Substitutions in a nanobody against an Actinomycetaceae YlxR family protein

The target was a YlxR family protein from Actinomycetaceae: MVRTCVGCSRRALRADLIRVVVSKDGVCTVDPTSAQPGRGAWIHPDPTCIETARKRRAFQRALSCEDDIDAHMWDQLGQVASSRAHSALVE

The starting nanobody, numbered sequentially along its chain, was: EVQLVESGGGLVQPGRSLTLSCAASGSLSDRYIYGWYRQAPGKQRELVAAINSDGTYYADSVKGRFTISRDNAKNSIYLQMNSLRPEDTALYYCARLDLYDLSKRYWGQGTQVTVSS

Co-folded model of the target and the binder:
Amino acid sequence: MVRTCVGCSRRALRADLIRVVVSKDGVCTVDPTSAQPGRGAWIHPDPTCIETARKRRAFQRALSCEDDIDAHMWDQLGQVASSRAHSALVE
Amino acid sequence: EVQLVESGGGLVQPGRSLTLSCAASGSLSDRYIYGWYRQAPGKQRELVAAINSDGTYYADSVKGRFTISRDNAKNSIYLQMNSLRPEDTALYYCARLDLYDLSKRYWGQGTQVTVSS
């Protein structure tokens, strides 16, 4: 299953990406297990992709999130990305 | 395509130091995490240390003794190994993990480190 990273616009396997979902209230949250219902967007676990998405408001455009995404969401996204990279390193 | 070439291995006495070098054929990039792995006879290959733009990681068995560093101008990654022990004896590999495809790891051919009296 292939998805497009909202940070770099490159296609990637879903297993290599992190999902972010939007609630009915317009709140974007990280979906680390990719199991939450609703519309999602996908991003590489790469700090450059995450910062680009932040600066260019990629999740707001892709998911119609509220204009101000909570700092907690960005912190959680960074933590999930670091955990994914660490797991790949030790495997 | 980048190639990774390790050097600096050898036979050393316990308690001594050794520096491993890993030369990349192309520029180092923030897209990748660079690391050192080792494989001792009869054991599984294990991560020793890793470095990216945000920081460094060390296995518990080497913390305080080994230091990973990178030199972007020389396209090189280094492992400074101090206070070497016989259990550090292994084939040491330089590796590159692609953050855009976590299944891809590019390996060097390895350099042997032997710590013996």

All structures and binding effects described here came from computation, with no measurement behind them.

The first trial made A50P in the binder's CDR2, where alanine rested against target L89. Predicted binding was essentially unchanged, and the starting design remained the reference. Proline kept the L89 contact, and binder Y57 gained a hydrogen bond to target H86. The position apparently had room for another compact, nonpolar residue.

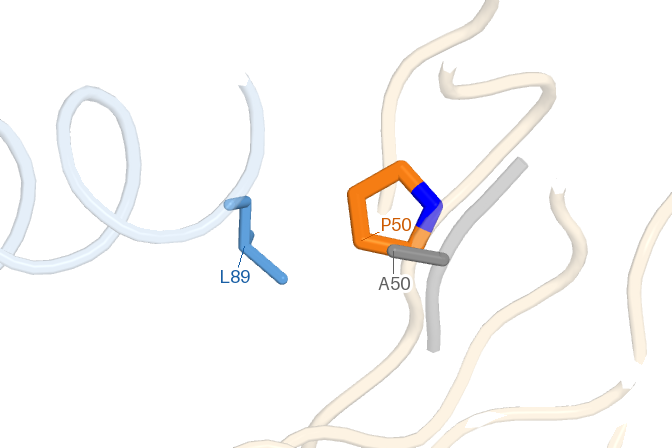
A50P beside target L89, with the old side chain gray, the new one orange and target residues blue. The close-ups each come from a single predicted structure, whose polar contacts are dashed; the description keeps to bonds found in a majority of the models.

Next came R31L in CDR1, replacing an arginine that lay near the like charge of target R10. The variant was expected to be a weaker binder and was dropped. It could not be placed reliably on the target, so the contacts did not explain why removing an apparent repulsion hurt.

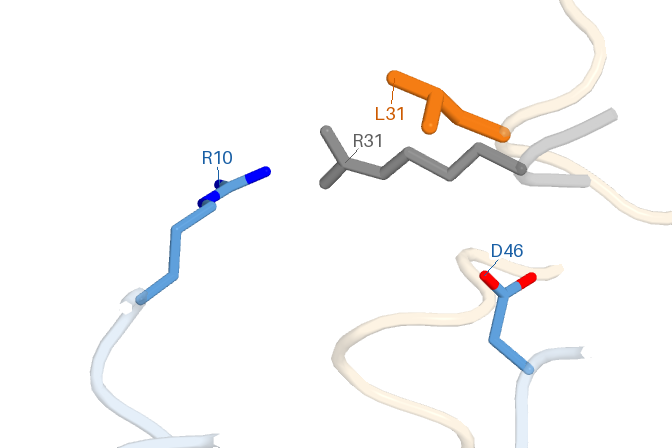
R31L with target R10 and D46.

Y57N replaced the CDR2 tyrosine that leaned on target H86. Predicted binding was weaker. No dependable model of the complex emerged, but a short amide probably could not cover the histidine as an aromatic ring did.

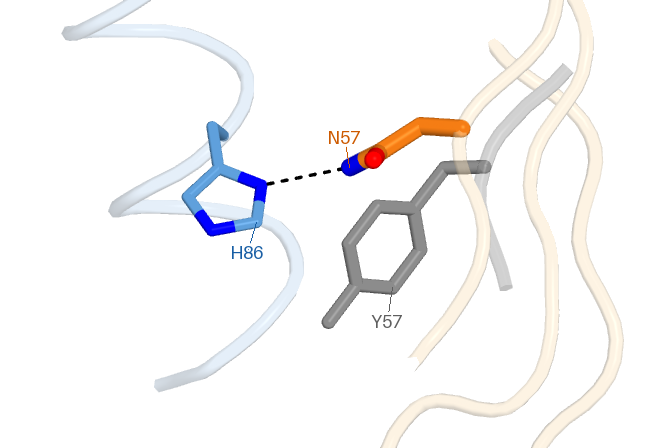
Y57N beside target H86.

In CDR3, L102W enlarged a leucine that sat against the helical target residues R84 and A88. The substitution was expected to reduce affinity. The binding geometry became uncertain, perhaps because the indole was too bulky for the space along the helix.

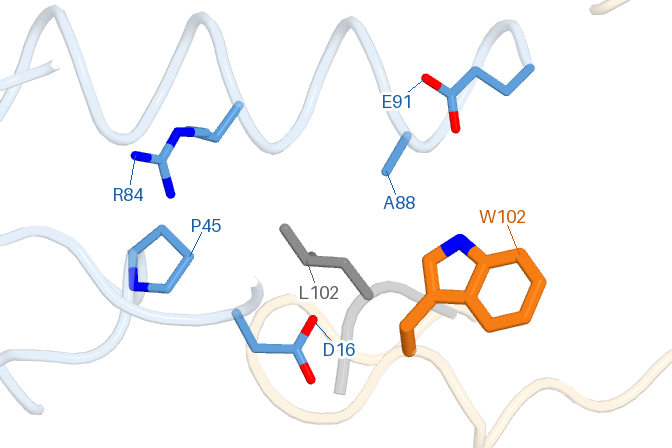
L102W overlaid on the earlier pose, with target D16, P45, R84, A88 and E91.

The following trial paired D54N in CDR2 with L97Y in CDR3. The aspartate only grazed target P47, while the leucine packed against A88 and L89. Predicted binding was much weaker, with no well-defined complex. Crowding by the tyrosine around L89 was a plausible cause, although neither substitution was tested alone.

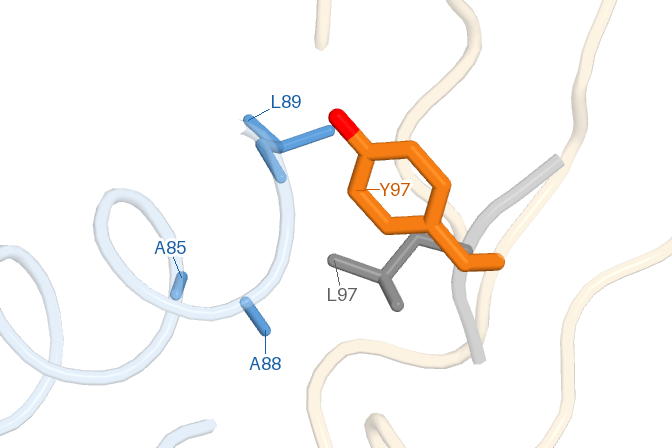
L97Y overlaid on the earlier pose, with target A85, A88 and L89.

Y57G removed altogether the binder side chain that covered target H86. This variant was inferior by the score, and its placement was unresolved. Glycine and asparagine had now both fallen short, which suggested that the ring's packing mattered.

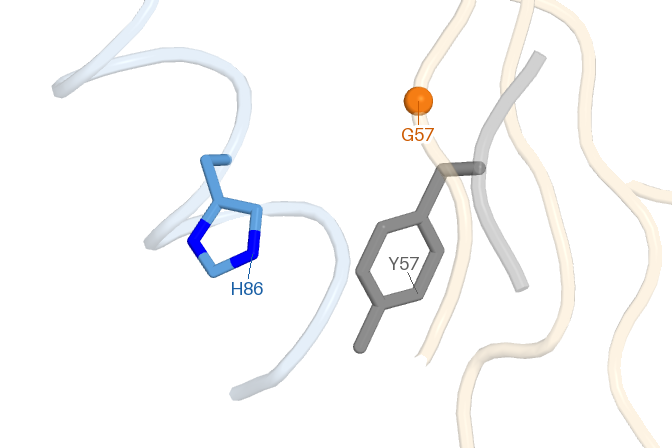
Y57G beside target H86.

S53R put arginine in place of a CDR2 serine that had no consistent contact with the target. It was expected to enhance affinity and became the reference. The arginine lay against target P47, hydrogen-bonded to T48 and formed a salt bridge with E51. Its length and charge presumably let it engage a helical patch beyond the reach of serine.

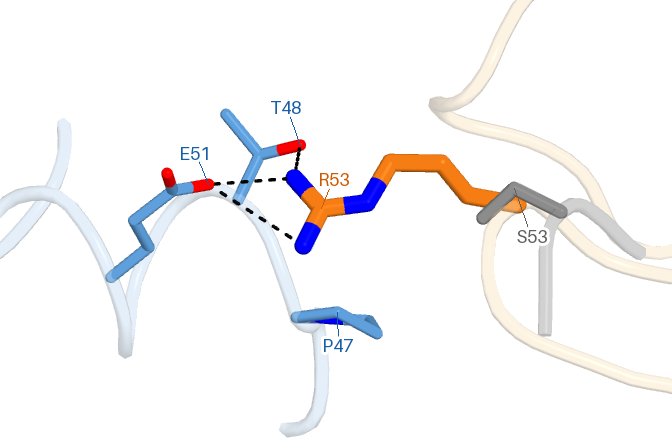
S53R with target P47, T48 and E51.

On that background, Y100N shortened a CDR3 residue whose ring spread across target C8, R10, H44, D46 and C49. Predicted binding stayed about level, so tyrosine was retained. Asparagine packed against H44 and hydrogen-bonded to D46, while binder R53 lost its bond to target T48. The new polar interaction may have offset the lost contacts.

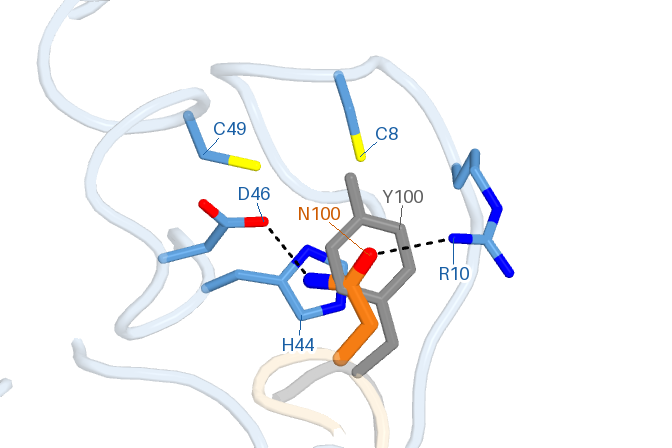
Y100N with target C8, R10, H44, D46 and C49.

R53W and L99W were then made together, replacing the arginine at target P47, T48 and E51 and a CDR3 leucine that touched target D46. The result was expected to be a much weaker binder, and no trustworthy pose was found. Tryptophan at 53 could not preserve the salt bridge, and either indole might have crowded the surface, but their effects could not be separated.

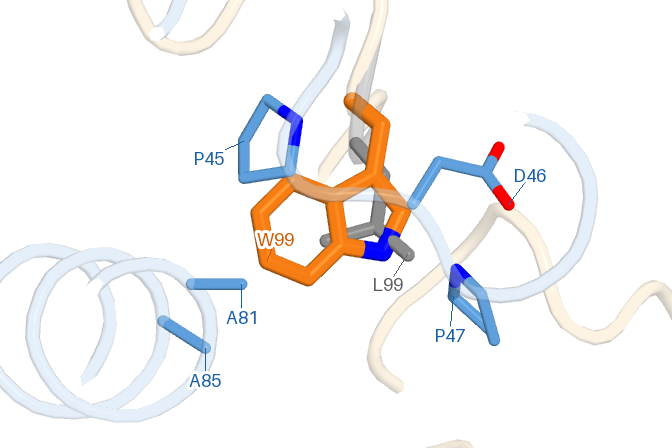
L99W with target P45, D46, P47, A81 and A85.

R105E reversed the charge of a CDR3 arginine that hydrogen-bonded to the backbone of target A88 and L89 and also rested on L89. Predicted binding was far weaker, and the model did not settle on an arrangement. Glutamate cannot donate hydrogen bonds to backbone carbonyls, and its negative charge was probably unwelcome near those oxygens and the target's terminal E91.

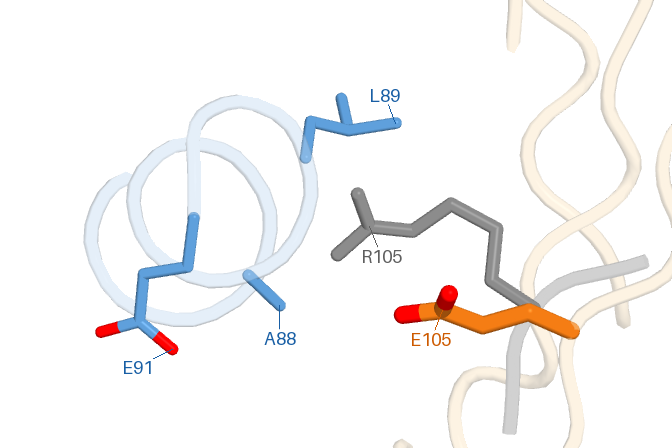
R105E overlaid on the earlier pose, with target A88, L89 and E91.

Y100R returned to the binder tyrosine lying over target C8, R10, H44, D46 and C49. This substitution was expected to enhance affinity greatly, and it joined S53R in the reference. Arginine kept the packing against C8, H44 and D46, added a salt bridge to D46 and hydrogen-bonded to T48, which binder R53 released. The likely advantage was a long side chain that could both lie against D46 and bond to it, where tyrosine and asparagine had each done only one.

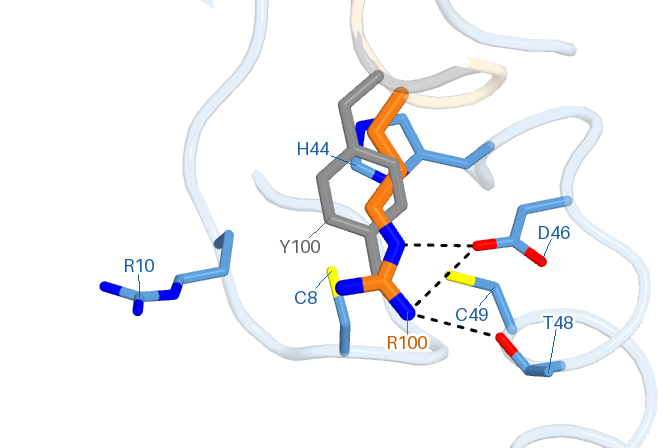
Y100R with target C8, R10, H44, D46, T48 and C49.

A50D introduced a carboxylate at the binder alanine next to target L89. The variant was far inferior by the score and gave no reliable set of contacts. Since proline had been tolerated here, the likeliest problem was burying a charge against a hydrophobic side chain.

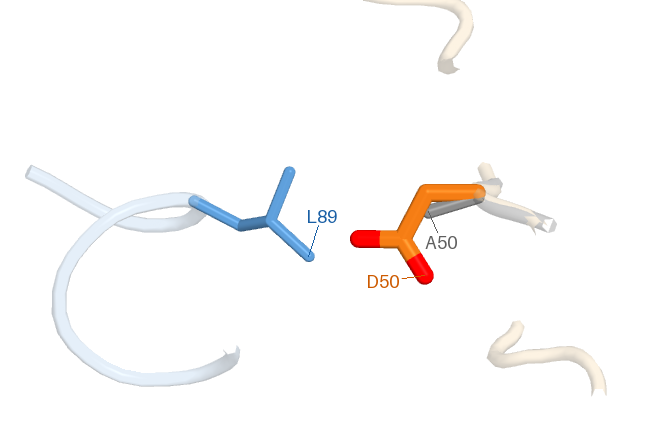
A50D overlaid on the earlier pose, with target L89.

N52H changed a CDR2 asparagine that made no lasting contact with the target. Predicted binding was about the same, and the substitution was not kept. Histidine did reach target P47, but that added touch seemed to be worth little.

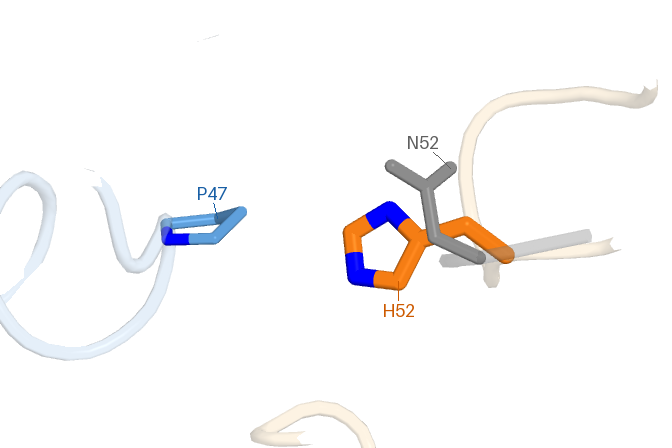
N52H beside target P47.

The next trial combined G55T in CDR2 with D101R in CDR3. The glycine had no regular partner on the target, and the aspartate sat near another negative charge, target D16. The pair was expected to give a stronger binder, and both entered the reference. Threonine still made no steady contact, and arginine only brushed target L13 and D16. Relief of charge repulsion was a reasonable explanation, though a contribution from T55 could not be excluded.

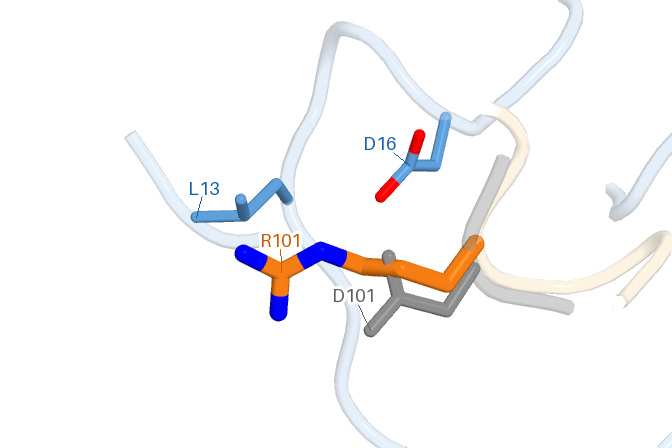
D101R with target L13 and D16.

In CDR1, R31G was paired with I33Y. The arginine by now lightly touched target D46, and the isoleucine packed against target L89. Predicted binding was weaker. Glycine stayed in marginal contact with D46, while tyrosine touched target A85 as well as L89. The broader contact thus brought no net benefit, and either a poorly fitting ring or the loss of arginine could have been responsible.

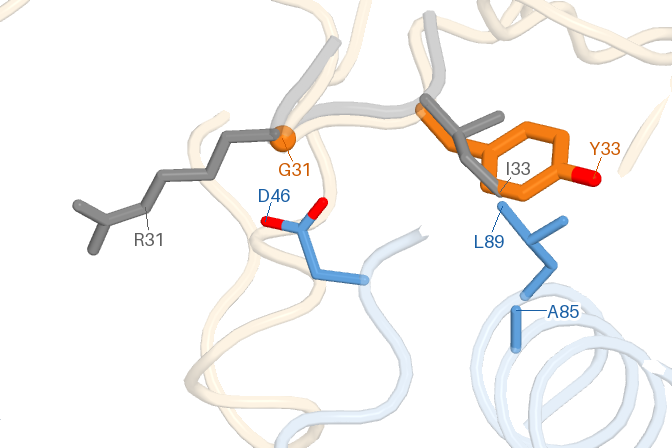
R31G and I33Y with target D46, A85 and L89.

R31L was then retried on the current reference, replacing the arginine at the edge of target D46. This time it was expected to reduce affinity sharply. Leucine still skimmed D46 and binder L102 gained contact with target A85, but binder R53 lost its salt bridge to target E51. R31 may have supported the interface indirectly, through loop shape or overall charge. The lost bridge was unlikely to be the whole story, since leucine had also hurt before R53 was present.

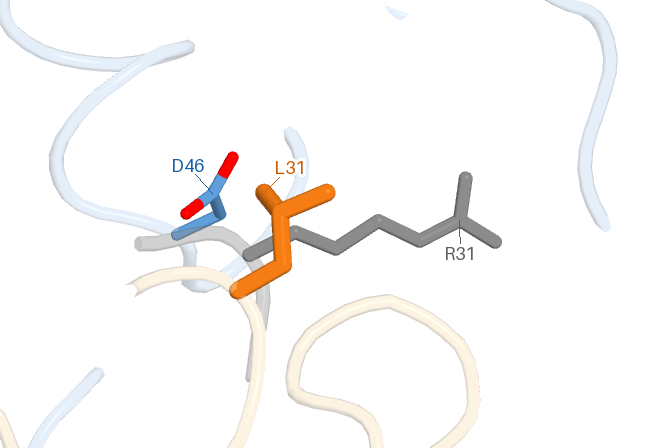
R31L beside target D46.

R101K exchanged one basic residue for another where the binder just reached target L13 and D16. Predicted binding hardly moved, and arginine stayed. Lysine kept only a glancing contact with D16, consistent with charge mattering more here than the exact side chain.

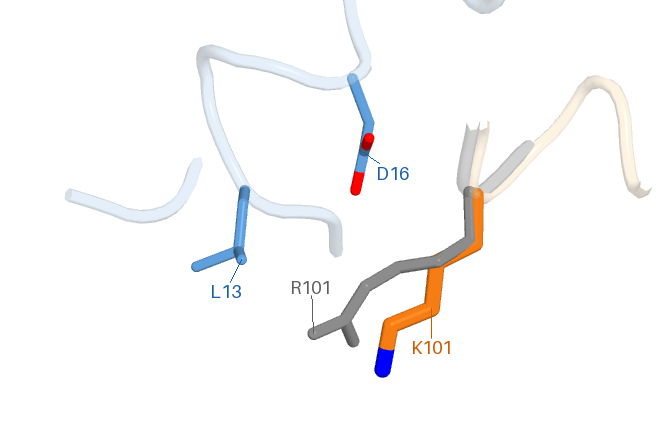
R101K with target L13 and D16.

R100Q and R105Q together neutralized two CDR3 arginines. R100 had packed against target C8, H44 and D46, with a salt bridge to D46 and a hydrogen bond to T48, while R105 had bonded to the backbone of target A88 and L89. The variant was comparable by the score, and the reference stood. Q100 packed against H44 and D46 and hydrogen-bonded to target R10 and D46, whereas Q105 scarcely reached A88 and L89. Elsewhere, binder A50 lost contact with L89, and binder R31 came near the like charge of R10. Unless one substitution masked the other, neither positive charge was essential, and the earlier R105E penalty owed more to adding an acid than to losing arginine.

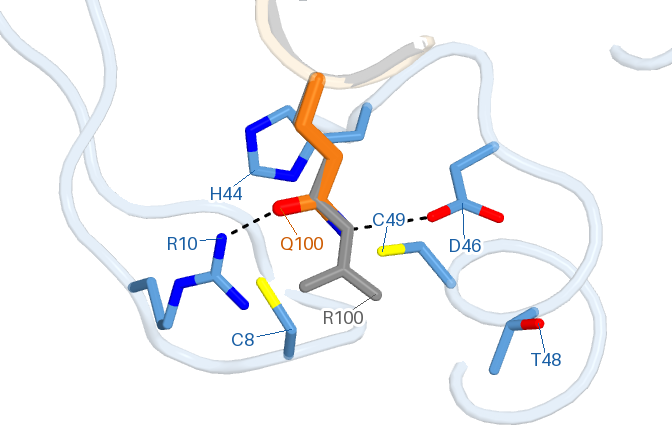
R100Q with target C8, R10, H44, D46, T48 and C49.

The best design overall carried S53R, G55T, Y100R and D101R. Its interface was modelled with confidence, and it was expected to be a much stronger binder than the starting nanobody. Its sequence was: EVQLVESGGGLVQPGRSLTLSCAASGSLSDRYIYGWYRQAPGKQRELVAAINRDTTYYADSVKGRFTISRDNAKNSIYLQMNSLRPEDTALYYCARLDLRRLSKRYWGQGTQVTVSS

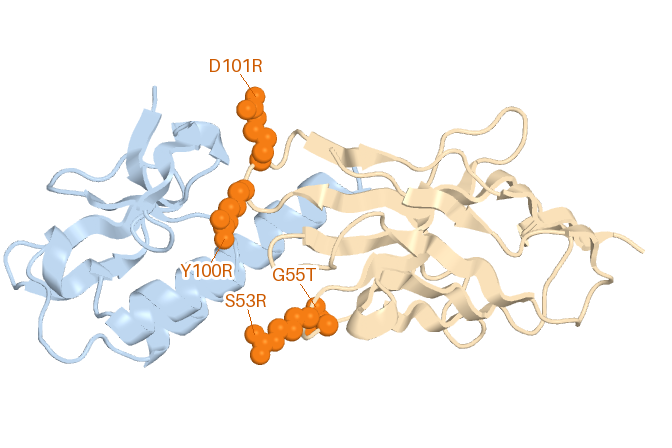
The final complex, with the target pale blue, the binder pale orange and side chains that differ from the start as orange spheres.

Taken together, the predictions favored a binder that surrounded target L89 with modest nonpolar side chains at I33, L47, A50 and L97, while Y37 and R105 hydrogen-bonded to the target backbone there. Along the same helix, they preferred an aromatic ring at binder position 57 against H86 and leucine at 102 against R84 and A88. The gains came opposite the target's acidic residues, with arginine at 53 reaching E51, a long polar residue at 100 joining L99 against D46, and probably a basic residue in place of the acid at 101, near D16. Arginine served well at 100, and glutamine kept pace when tested alongside R105Q.

The predictions disfavored acids at binder positions 50 and 105, loss of the ring at 57, tryptophan at 102 and replacement of R31, despite its slight contact. Larger aromatics at 33, 53, 97 and 99 also looked best avoided, though each was tried only in combination with another substitution.